# An antibody Fv against a DUF503 domain-containing protein from Chloroflexota

Target sequence: MQVLVFKIKIRLHDSRSLKNKRQFVKSTSTVIQKKFNVSIAEVEDQDLWQLATFGISISGNSSYHLRSQIFNIVKLIEESKENISIIDSYEEILTGF

Starting Fv, numbered sequentially along each chain: VH: EVQLQQSGPELVKPGASVKVSCKASGYVSSLGDFYWVKQSHGKSLEWIGYITHLTGSTSYNQKFKGKATLTVDKSSSTAFMHLNSLTSEDSAVYYCARIEMEEPFSKNYWGQGTSVTVSS VL: DIVLTQSPASLAVSLGQRATISCKASQSLYFNGYNYLNWYQQKPGQPPKLLIYAASYLDSAIPARFSGSGSGTDFTLNIHPVQEEDAATYYCQQLFNPPYTFGGGTKLEIK

Co-folded model of the target and the binder:
């Protein structure tokens, strides 16, 4: 069994309030949870209105498949109609379970 | 359409090092891997490892750990493979490939290859 | 490491006939609806060219005379009808888990 862990930090260039950021976080998380079998949550920068940091985890038995799911998730985020930039990311696959 | 351009041929002496470059051009997603593959003359393909364009995360075939070091320059979409302590066994054509990991579609682009010849 | 065993090592096929190439994996390449196996064609002095991805999906611009089949551990590339330009070496590659290994290759010659 393998577990992929992924963290992605997003700058929201048009966010002008914490309410704007939280609407982005909720909408984005809902779409991802609906399309993918993953765990997702905001894990850092909760009080910052122009930064959203998601933590994502996925389990499986193929590293390629797990990484392809992250590929599709990040593509979905980048294709959003929001004015955003990915400013940092971290990926690790945990093995040996 | 993505195009991969590799650096030119290398003729080097045993014990030297080389750095092979692989520049991606065209419409390139920030997501995907640069794979490196070795092909000795008349032999099959050997997978060396990958480096992730976005994160710089790497995975190496155990056979090439300590021999190859992979790096990427994200702003120029250029991947590099550094081969150290060269011997005649390292003489081969080295390919880079770009793999877009979108399922069910696997977009797969290859460089033209870089010949490395180690001779005394 | 996942070992891929191709057979035959070489074959000669008459124009218009069927070429069948086998790739067997040391463990299953199947997960969640997909088999993580690619087929490549390589001509001398050229990089490999993707033919088939995910065992059975034809890459764009590849002629329909190429087809892939199989699941789990046993995979087949078929070329029918064989044409002169199909003379090449064919490789399978698994993309299930690193290291992403290749088969030993199958050389196809046209009689």
């Amino acid at each position: 069994m393998q577990v992929l862990v992924f963290k992605i930090k997003i700058r929201l260039h048009d966010s002008r309030s914490l309410k704007n950021k939280r609407q982005f976080v909720k909408s984005t998380s809902t779409v991802i949870q609906k399309k993918f079998n993953v765990s997702i949550a905001e894990v850092e920068d909760q009080d910052l209105w122009q930064l959203a940091t998601f933590g994502i985890s996925i389990s499986g038995n193929s590293s390629y498949h797990l990484r392809s799911q992250i590929f599709n998730i990040v593509k979905l985020i980048e294709e959003s109609k929001e004015n955003i930039s990915i400013i940092d990311s971290y990926e690790e696959i945990l093995t040996g379970f | 359409e993505v195009q991969l351009q590799q650096s030119g041929p290398e003729l080097v002496k045993p014990g030297a090092s080389v750095k092979v470059s692989c520049k991606a051009s065209g419409y390139v997603s920030s997501l995907g891997d640069f794979y490196w593959v070795k092909q000795s003359h008349g032999k099959s393909l050997e997978w060396i490892g990958y480096i992730t364009h976005l994160t710089g995360s790497t995975s190496y075939n155990q056979k090439f750990k300590g021999k190859a070091t992979l790096t990427v320059d994200k702003s120029s979409s250029t991947a590099f493979m550094h081969l150290n302590s060269l011997t005649s066994e390292d003489s081969a054509v080295y390919y880079c490939a770009r793999i877009e990991m979108e399922e069910p579609f696997s977009k797969n682009y290859w460089g033209q290859g870089t010949s490395v010849t180690v001779s005394s | 490491d996942i070992v891929l065993t191709q057979s035959p090592a070489s074959l000669a096929v008459s124009l218009g006939q069927r070429a069948t190439i086998s790739c067997k994996a040391s463990q299953s390449l199947y997960f969640n609806g997909y088999n993580y196996l690619n087929w490549y064609q390589q001509k001398p002095g050229q990089p490999p060219k993707l033919l088939i991805y995910a065992a059975s999906y034809l890459d764009s611009a590849i002629p329909a005379r190429f087809s892939g089949s199989g699941s789990g551990t046993d995979f087949t590339l078929n070329i029918h009808p064989v044409q002169e330009e199909d003379a090449a070496t064919y490789y399978c590659q698994q993309l299930f888990n690193p290291p992403y290994t290749f088969g030993g290759g199958t050389k196809l010659e046209i009689k």

Every structure and outcome here is a computed prediction, with no experiment behind it.

## CDR-H3 and CDR-L3

We begin in CDR-H3 with VH Glu102→Ala, and predicted binding stays put. Glutamate packs against the target's Phe71 and Lys75 and forms a salt bridge with the lysine. Alanine keeps only Phe71, while VH Ser30 loses its hydrogen bond to target Glu78 and VH Met101 leaves Phe71. The salt bridge appears dispensable, and we keep the starting design.

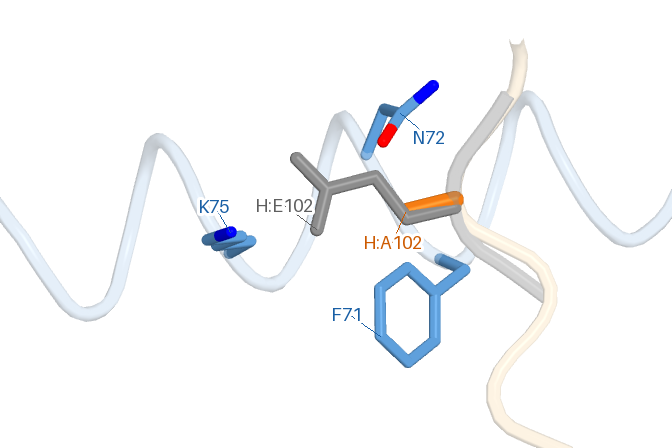
VH Glu102→Ala beside target Phe71, Asn72 and Lys75, with the old side chain gray, the new one orange and target residues blue. Throughout, dashed lines are the polar contacts of just the one model drawn; a bond that most other predictions lack is treated as absent in the text.

The VL Asn97→Ser variant, in CDR-L3, shows far poorer predicted binding. Asparagine hydrogen-bonds to the target's Gln2 and Ser63, and to the backbone of Asn61 and Ser63. With serine, the complex cannot be modelled with confidence. A short hydroxyl presumably cannot replace an amide that both donates and accepts bonds across this network.

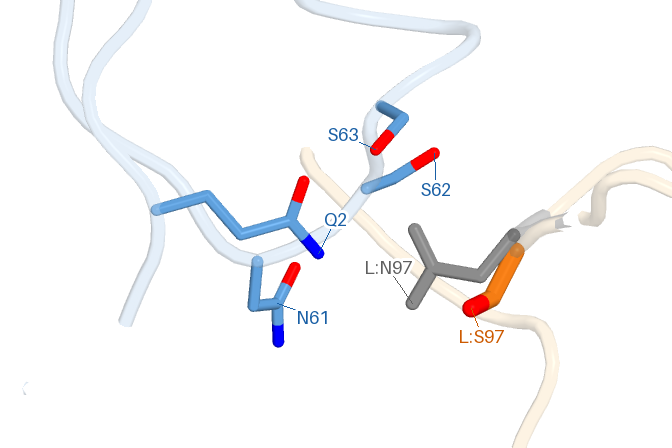
VL Asn97→Ser, laid onto the earlier pose, with target Gln2, Asn61, Ser62 and Ser63.

Back in CDR-H3, VH Met101→Pro is expected to improve on the starting design. Methionine lies against Tyr64, Arg67, Ser68 and Phe71 on the target's helix. Proline keeps all but Arg67, and VH Thr55 picks up packing on target Glu91. The ring may hold the loop in a useful shape, and this becomes the best design so far.

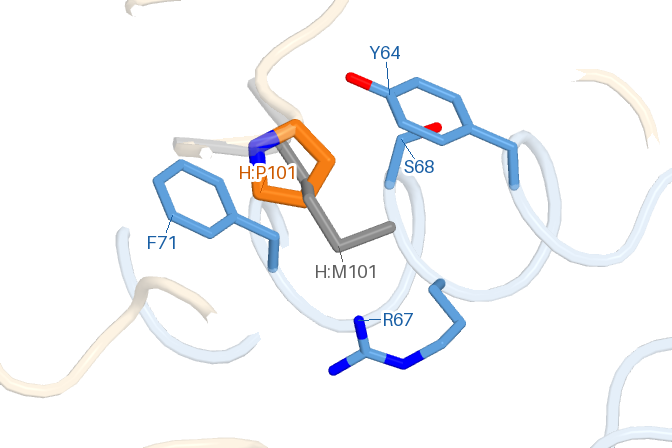
VH Met101→Pro with target Tyr64, Arg67, Ser68 and Phe71.

The next round tries VH Pro101→Ile, and the computed verdict is detrimental. Isoleucine keeps proline's partners and reaches target Arg67 again, as methionine did. Since both larger residues trail proline, compactness or backbone constraint seems to count for more than extra contact. Proline stays.

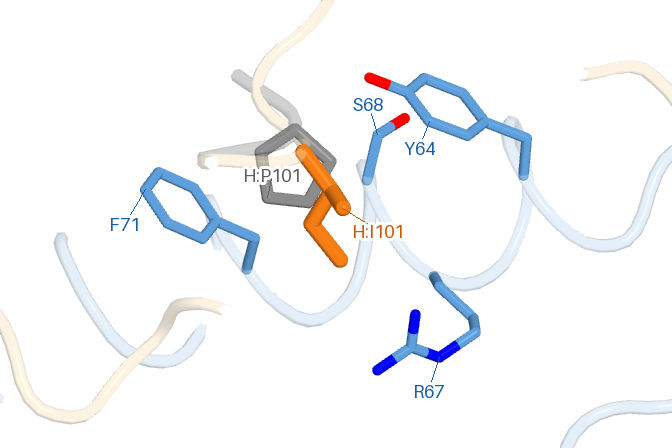
VH Pro101→Ile with target Tyr64, Arg67, Ser68 and Phe71.

## The VL loops

VL Tyr36→Phe, in CDR-L1, is a predicted loss for binding. Tyrosine packs on target Tyr64 and hydrogen-bonds to His65, whereas phenylalanine, lacking the hydroxyl, only packs against both. VH Leu31 also leaves target Lys75, and the bond to target Ser68 passes from VH Glu103 to the backbone of VH Pro101. The hydroxyl seems useful, so we retain tyrosine.

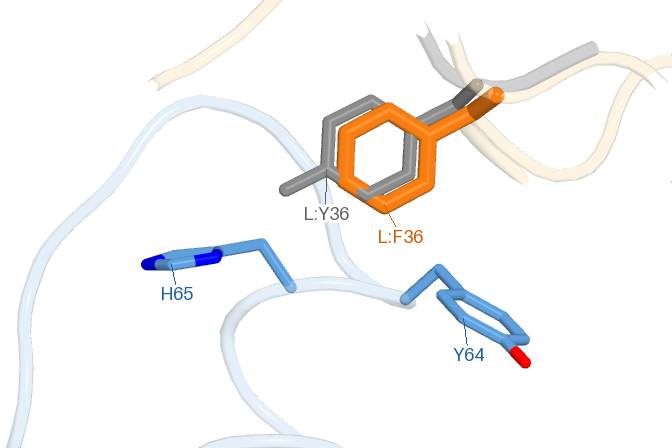
VL Tyr36→Phe with target Tyr64 and His65.

With VL Phe96→Leu in CDR-L3, modelled binding holds steady. Leucine gives up packing on target Asn61 but keeps it on Ser62, along with the backbone hydrogen bonds to Ser62 and Ser63. This position probably works mainly through its backbone. VL Tyr36 loses its bond to target His65 here too, so that bond alone may not explain the previous round. Phenylalanine remains.

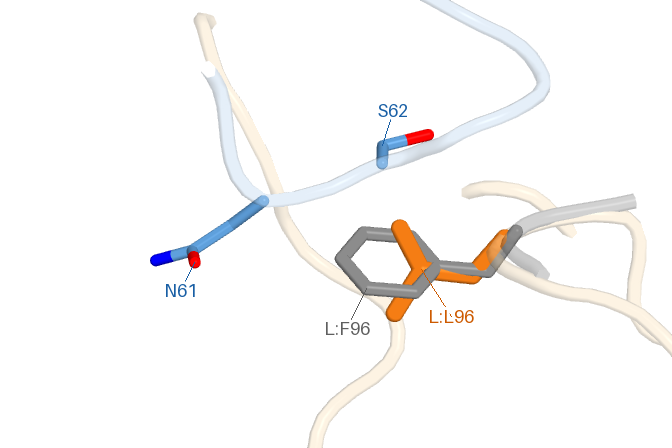
VL Phe96→Leu with target Asn61 and Ser62.

## Around the target's Arg67 and Glu91

In CDR-H2, VH Thr55→Arg is predicted to fall below the best design so far. Threonine rests on the target's strand residues Ser89 and Glu91. Arginine trades Glu91 for Tyr90, bonds to the Ser89 backbone and forms a salt bridge with Asp88. However, VH Thr52 loses its bond to target Arg67, and VH Leu31 leaves Lys75. The long side chain may unsettle its neighbors, so we keep threonine.

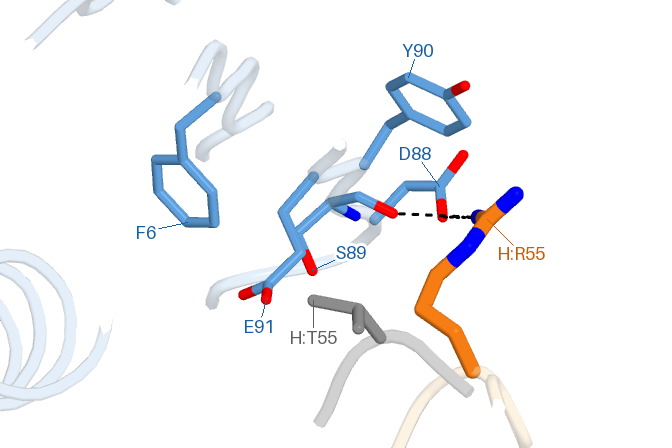
VH Thr55→Arg with target Phe6, Asp88, Ser89, Tyr90 and Glu91.

For VH Asp33→Asn in CDR-H1, the prediction is unfavorable. The salt bridge to target Arg67 becomes a hydrogen bond from a neutral amide. Nearby packing rearranges, with VH Glu100 leaving target Phe71 and VH Pro101 leaving Tyr64. Because the two side chains are similar in size, the missing charge is the likely cause. Aspartate stays.

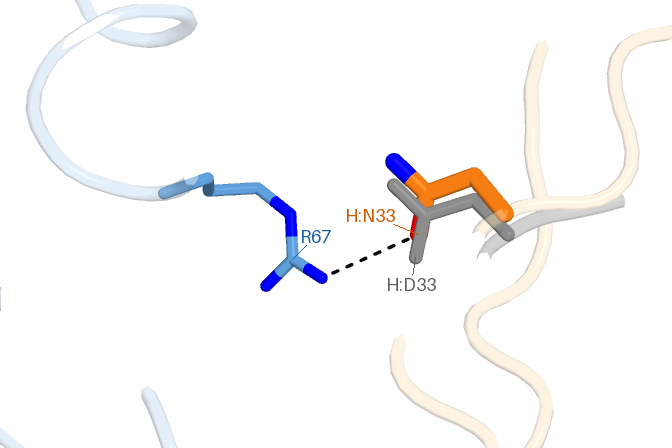
VH Asp33→Asn with target Arg67.

VH Thr52→Ser, in CDR-H2, is a computed gain for binding. Threonine hydrogen-bonds to target Arg67, while serine only grazes Arg67 and Glu91. But its neighbors engage the target's strand: the VH Leu54 backbone bonds to Ser89, VH Thr55 bonds to Glu91, and VH Ser57 packs on Glu91. Removing a methyl group perhaps lets the loop settle closer. We carry serine forward.

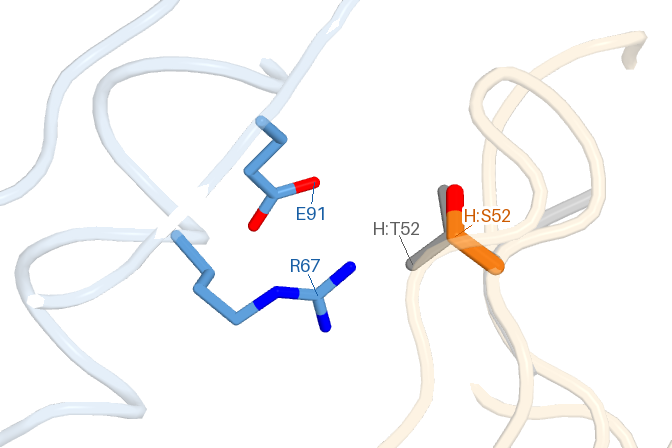
VH Thr52→Ser with target Arg67 and Glu91.

## Across the VL and VH loops

Returning to CDR-L3 with VL Asn97→Pro, we see predicted binding drop sharply. The bonds to target Gln2, Asn61 and Ser63 disappear, and proline makes no lasting contact. VH bonds to target Glu78 and Glu91 go as well. Neither serine nor proline supplies the amide that seems to anchor this loop, so asparagine stays.

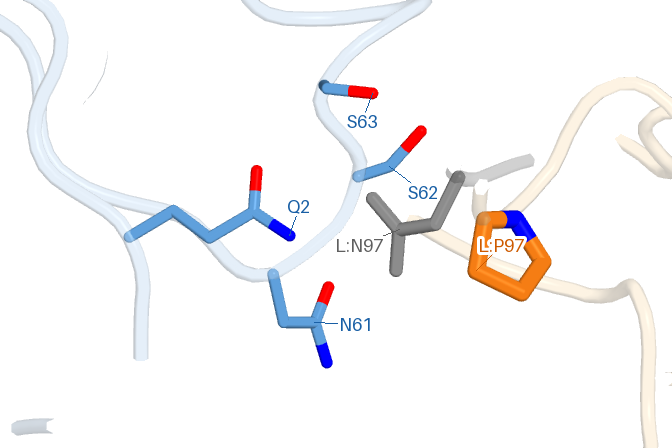
VL Asn97→Pro with target Gln2, Asn61, Ser62 and Ser63.

The variant combining VH Ser30→Ala in CDR-H1 with VH Glu102→Asp shows essentially unchanged modelled binding. Alanine drops the hydrogen bond to target Glu78, while the shorter acid keeps both the Phe71 packing and the Lys75 salt bridge. As in the first round, the Glu78 bond looks expendable. We adopt neither substitution.

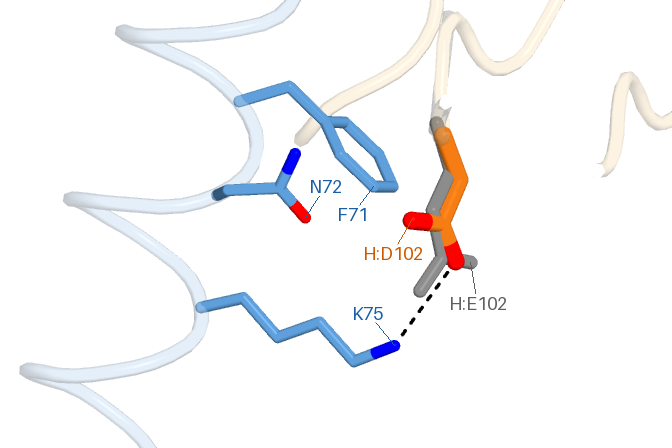
VH Glu102→Asp with target Phe71, Asn72 and Lys75.

VL Asp59→Ala, in CDR-L2, is expected to be on par with the best design so far. Neither residue holds a contact with the target. VH Ser30 lets go of target Glu78, and VH Pro101 of Tyr64 and Ser68, at no evident cost. We leave aspartate in place.

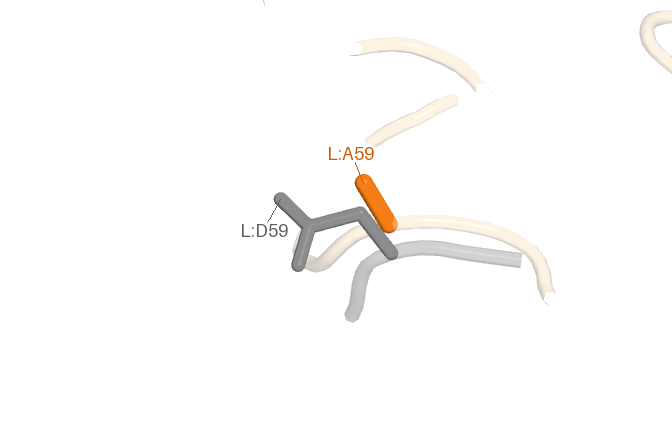
VL Asp59→Ala, with no target residue close enough to draw.

Now we pair VH Ser30→Ala with VL Tyr36→Val, and the computed result is detrimental. Alanine again loses target Glu78. Valine still packs on target Tyr64 but cannot bond to His65, and VH Ser57 leaves Glu91. Suspicion falls on valine, since phenylalanine there also hurt and Ala30 was tolerated in another pairing, but this round cannot separate them. Both are set aside.

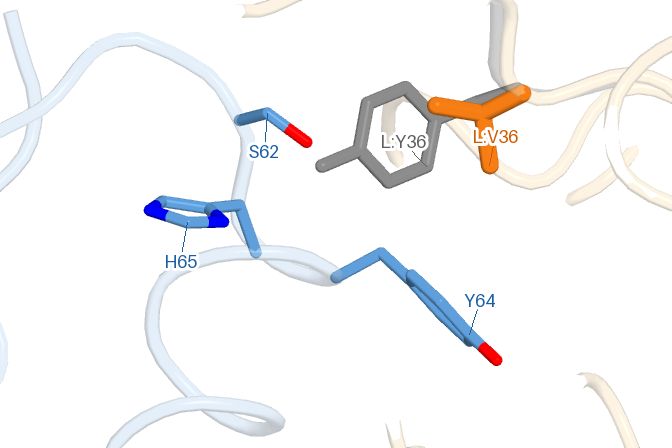
VL Tyr36→Val with target Ser62, Tyr64 and His65.

VH Asn108→Glu, in CDR-H3, is binding-neutral in the prediction. Neither side chain engages the target, so the new charge has no apparent partner there. The bond to target Ser68 simply moves from VH Glu103 to the VH Pro101 backbone. We keep asparagine.

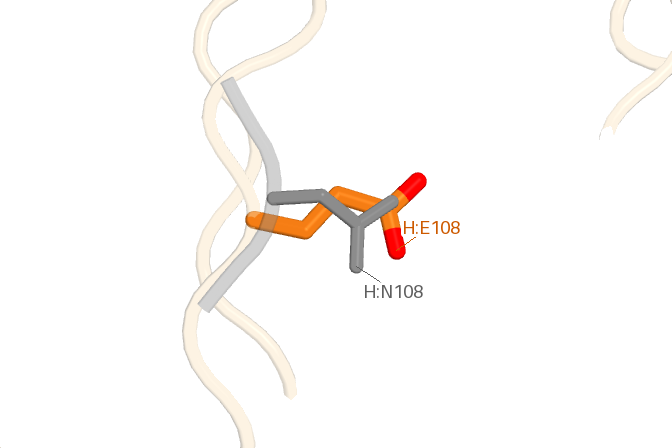
VH Asn108→Glu, with no target residue close enough to draw.

With VH His53→Glu in CDR-H2 and VH Phe105→Pro in CDR-H3, predicted binding goes up. Position 53 has no stable contact before or after. Proline packs on target Tyr64, which phenylalanine did not, and the backbones of VH Glu100 and Glu102 now bond to that tyrosine. VH Pro101 leaves Tyr64 and Ser68, and the salt bridge to Lys75 goes. This suggests a reshaped CDR-H3, although neither substitution can be credited alone. We keep both.

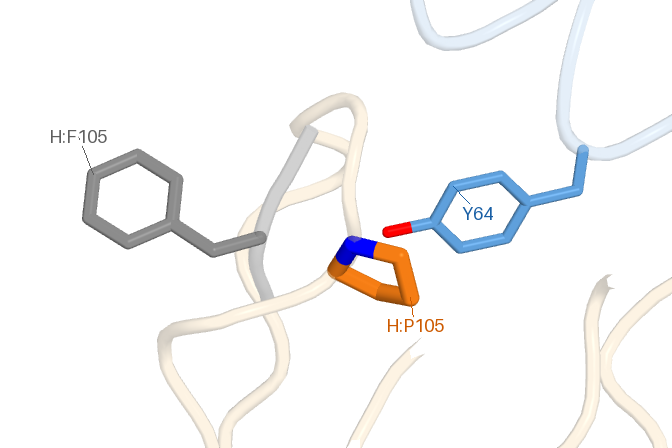
VH Phe105→Pro with target Tyr64, the old binder laid onto the new pose.

## The whole interface

The overall best design carries VH Thr52→Ser, His53→Glu, Met101→Pro and Phe105→Pro. It has a confidently modelled interface and is predicted to bind far better than the start.

Final sequence: VH: EVQLQQSGPELVKPGASVKVSCKASGYVSSLGDFYWVKQSHGKSLEWIGYISELTGSTSYNQKFKGKATLTVDKSSSTAFMHLNSLTSEDSAVYYCARIEPEEPPSKNYWGQGTSVTVSS VL: DIVLTQSPASLAVSLGQRATISCKASQSLYFNGYNYLNWYQQKPGQPPKLLIYAASYLDSAIPARFSGSGSGTDFTLNIHPVQEEDAATYYCQQLFNPPYTFGGGTKLEIK

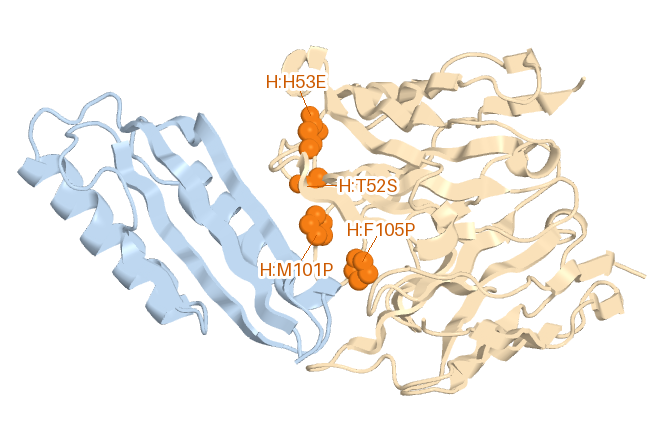
The final complex, with the target pale blue, the binder pale orange and the changed side chains as orange spheres.

So what does this target want? The predictions favor an asparagine at VL 97 for the target's Gln2, Asn61 and Ser63, an acid at VH 33 facing Arg67, and a tyrosine at VL 36 beside Tyr64 and His65. They favor proline at VH 101 against Phe71, and proline at VH 105 against Tyr64, though the latter was tried only with Glu53. Along the target's Ser89 and Glu91, small hydroxyl side chains fare best: serine at VH 52 and threonine at VH 55.

VH 102 tolerates alanine and VL 96 tolerates leucine, and the polar bonds to target Lys75 and Glu78 appear optional. The predictions discourage replacing VL Asn97 or Tyr36, neutralizing VH Asp33, and putting a larger side chain at VH 55 or 101, even when it adds contacts.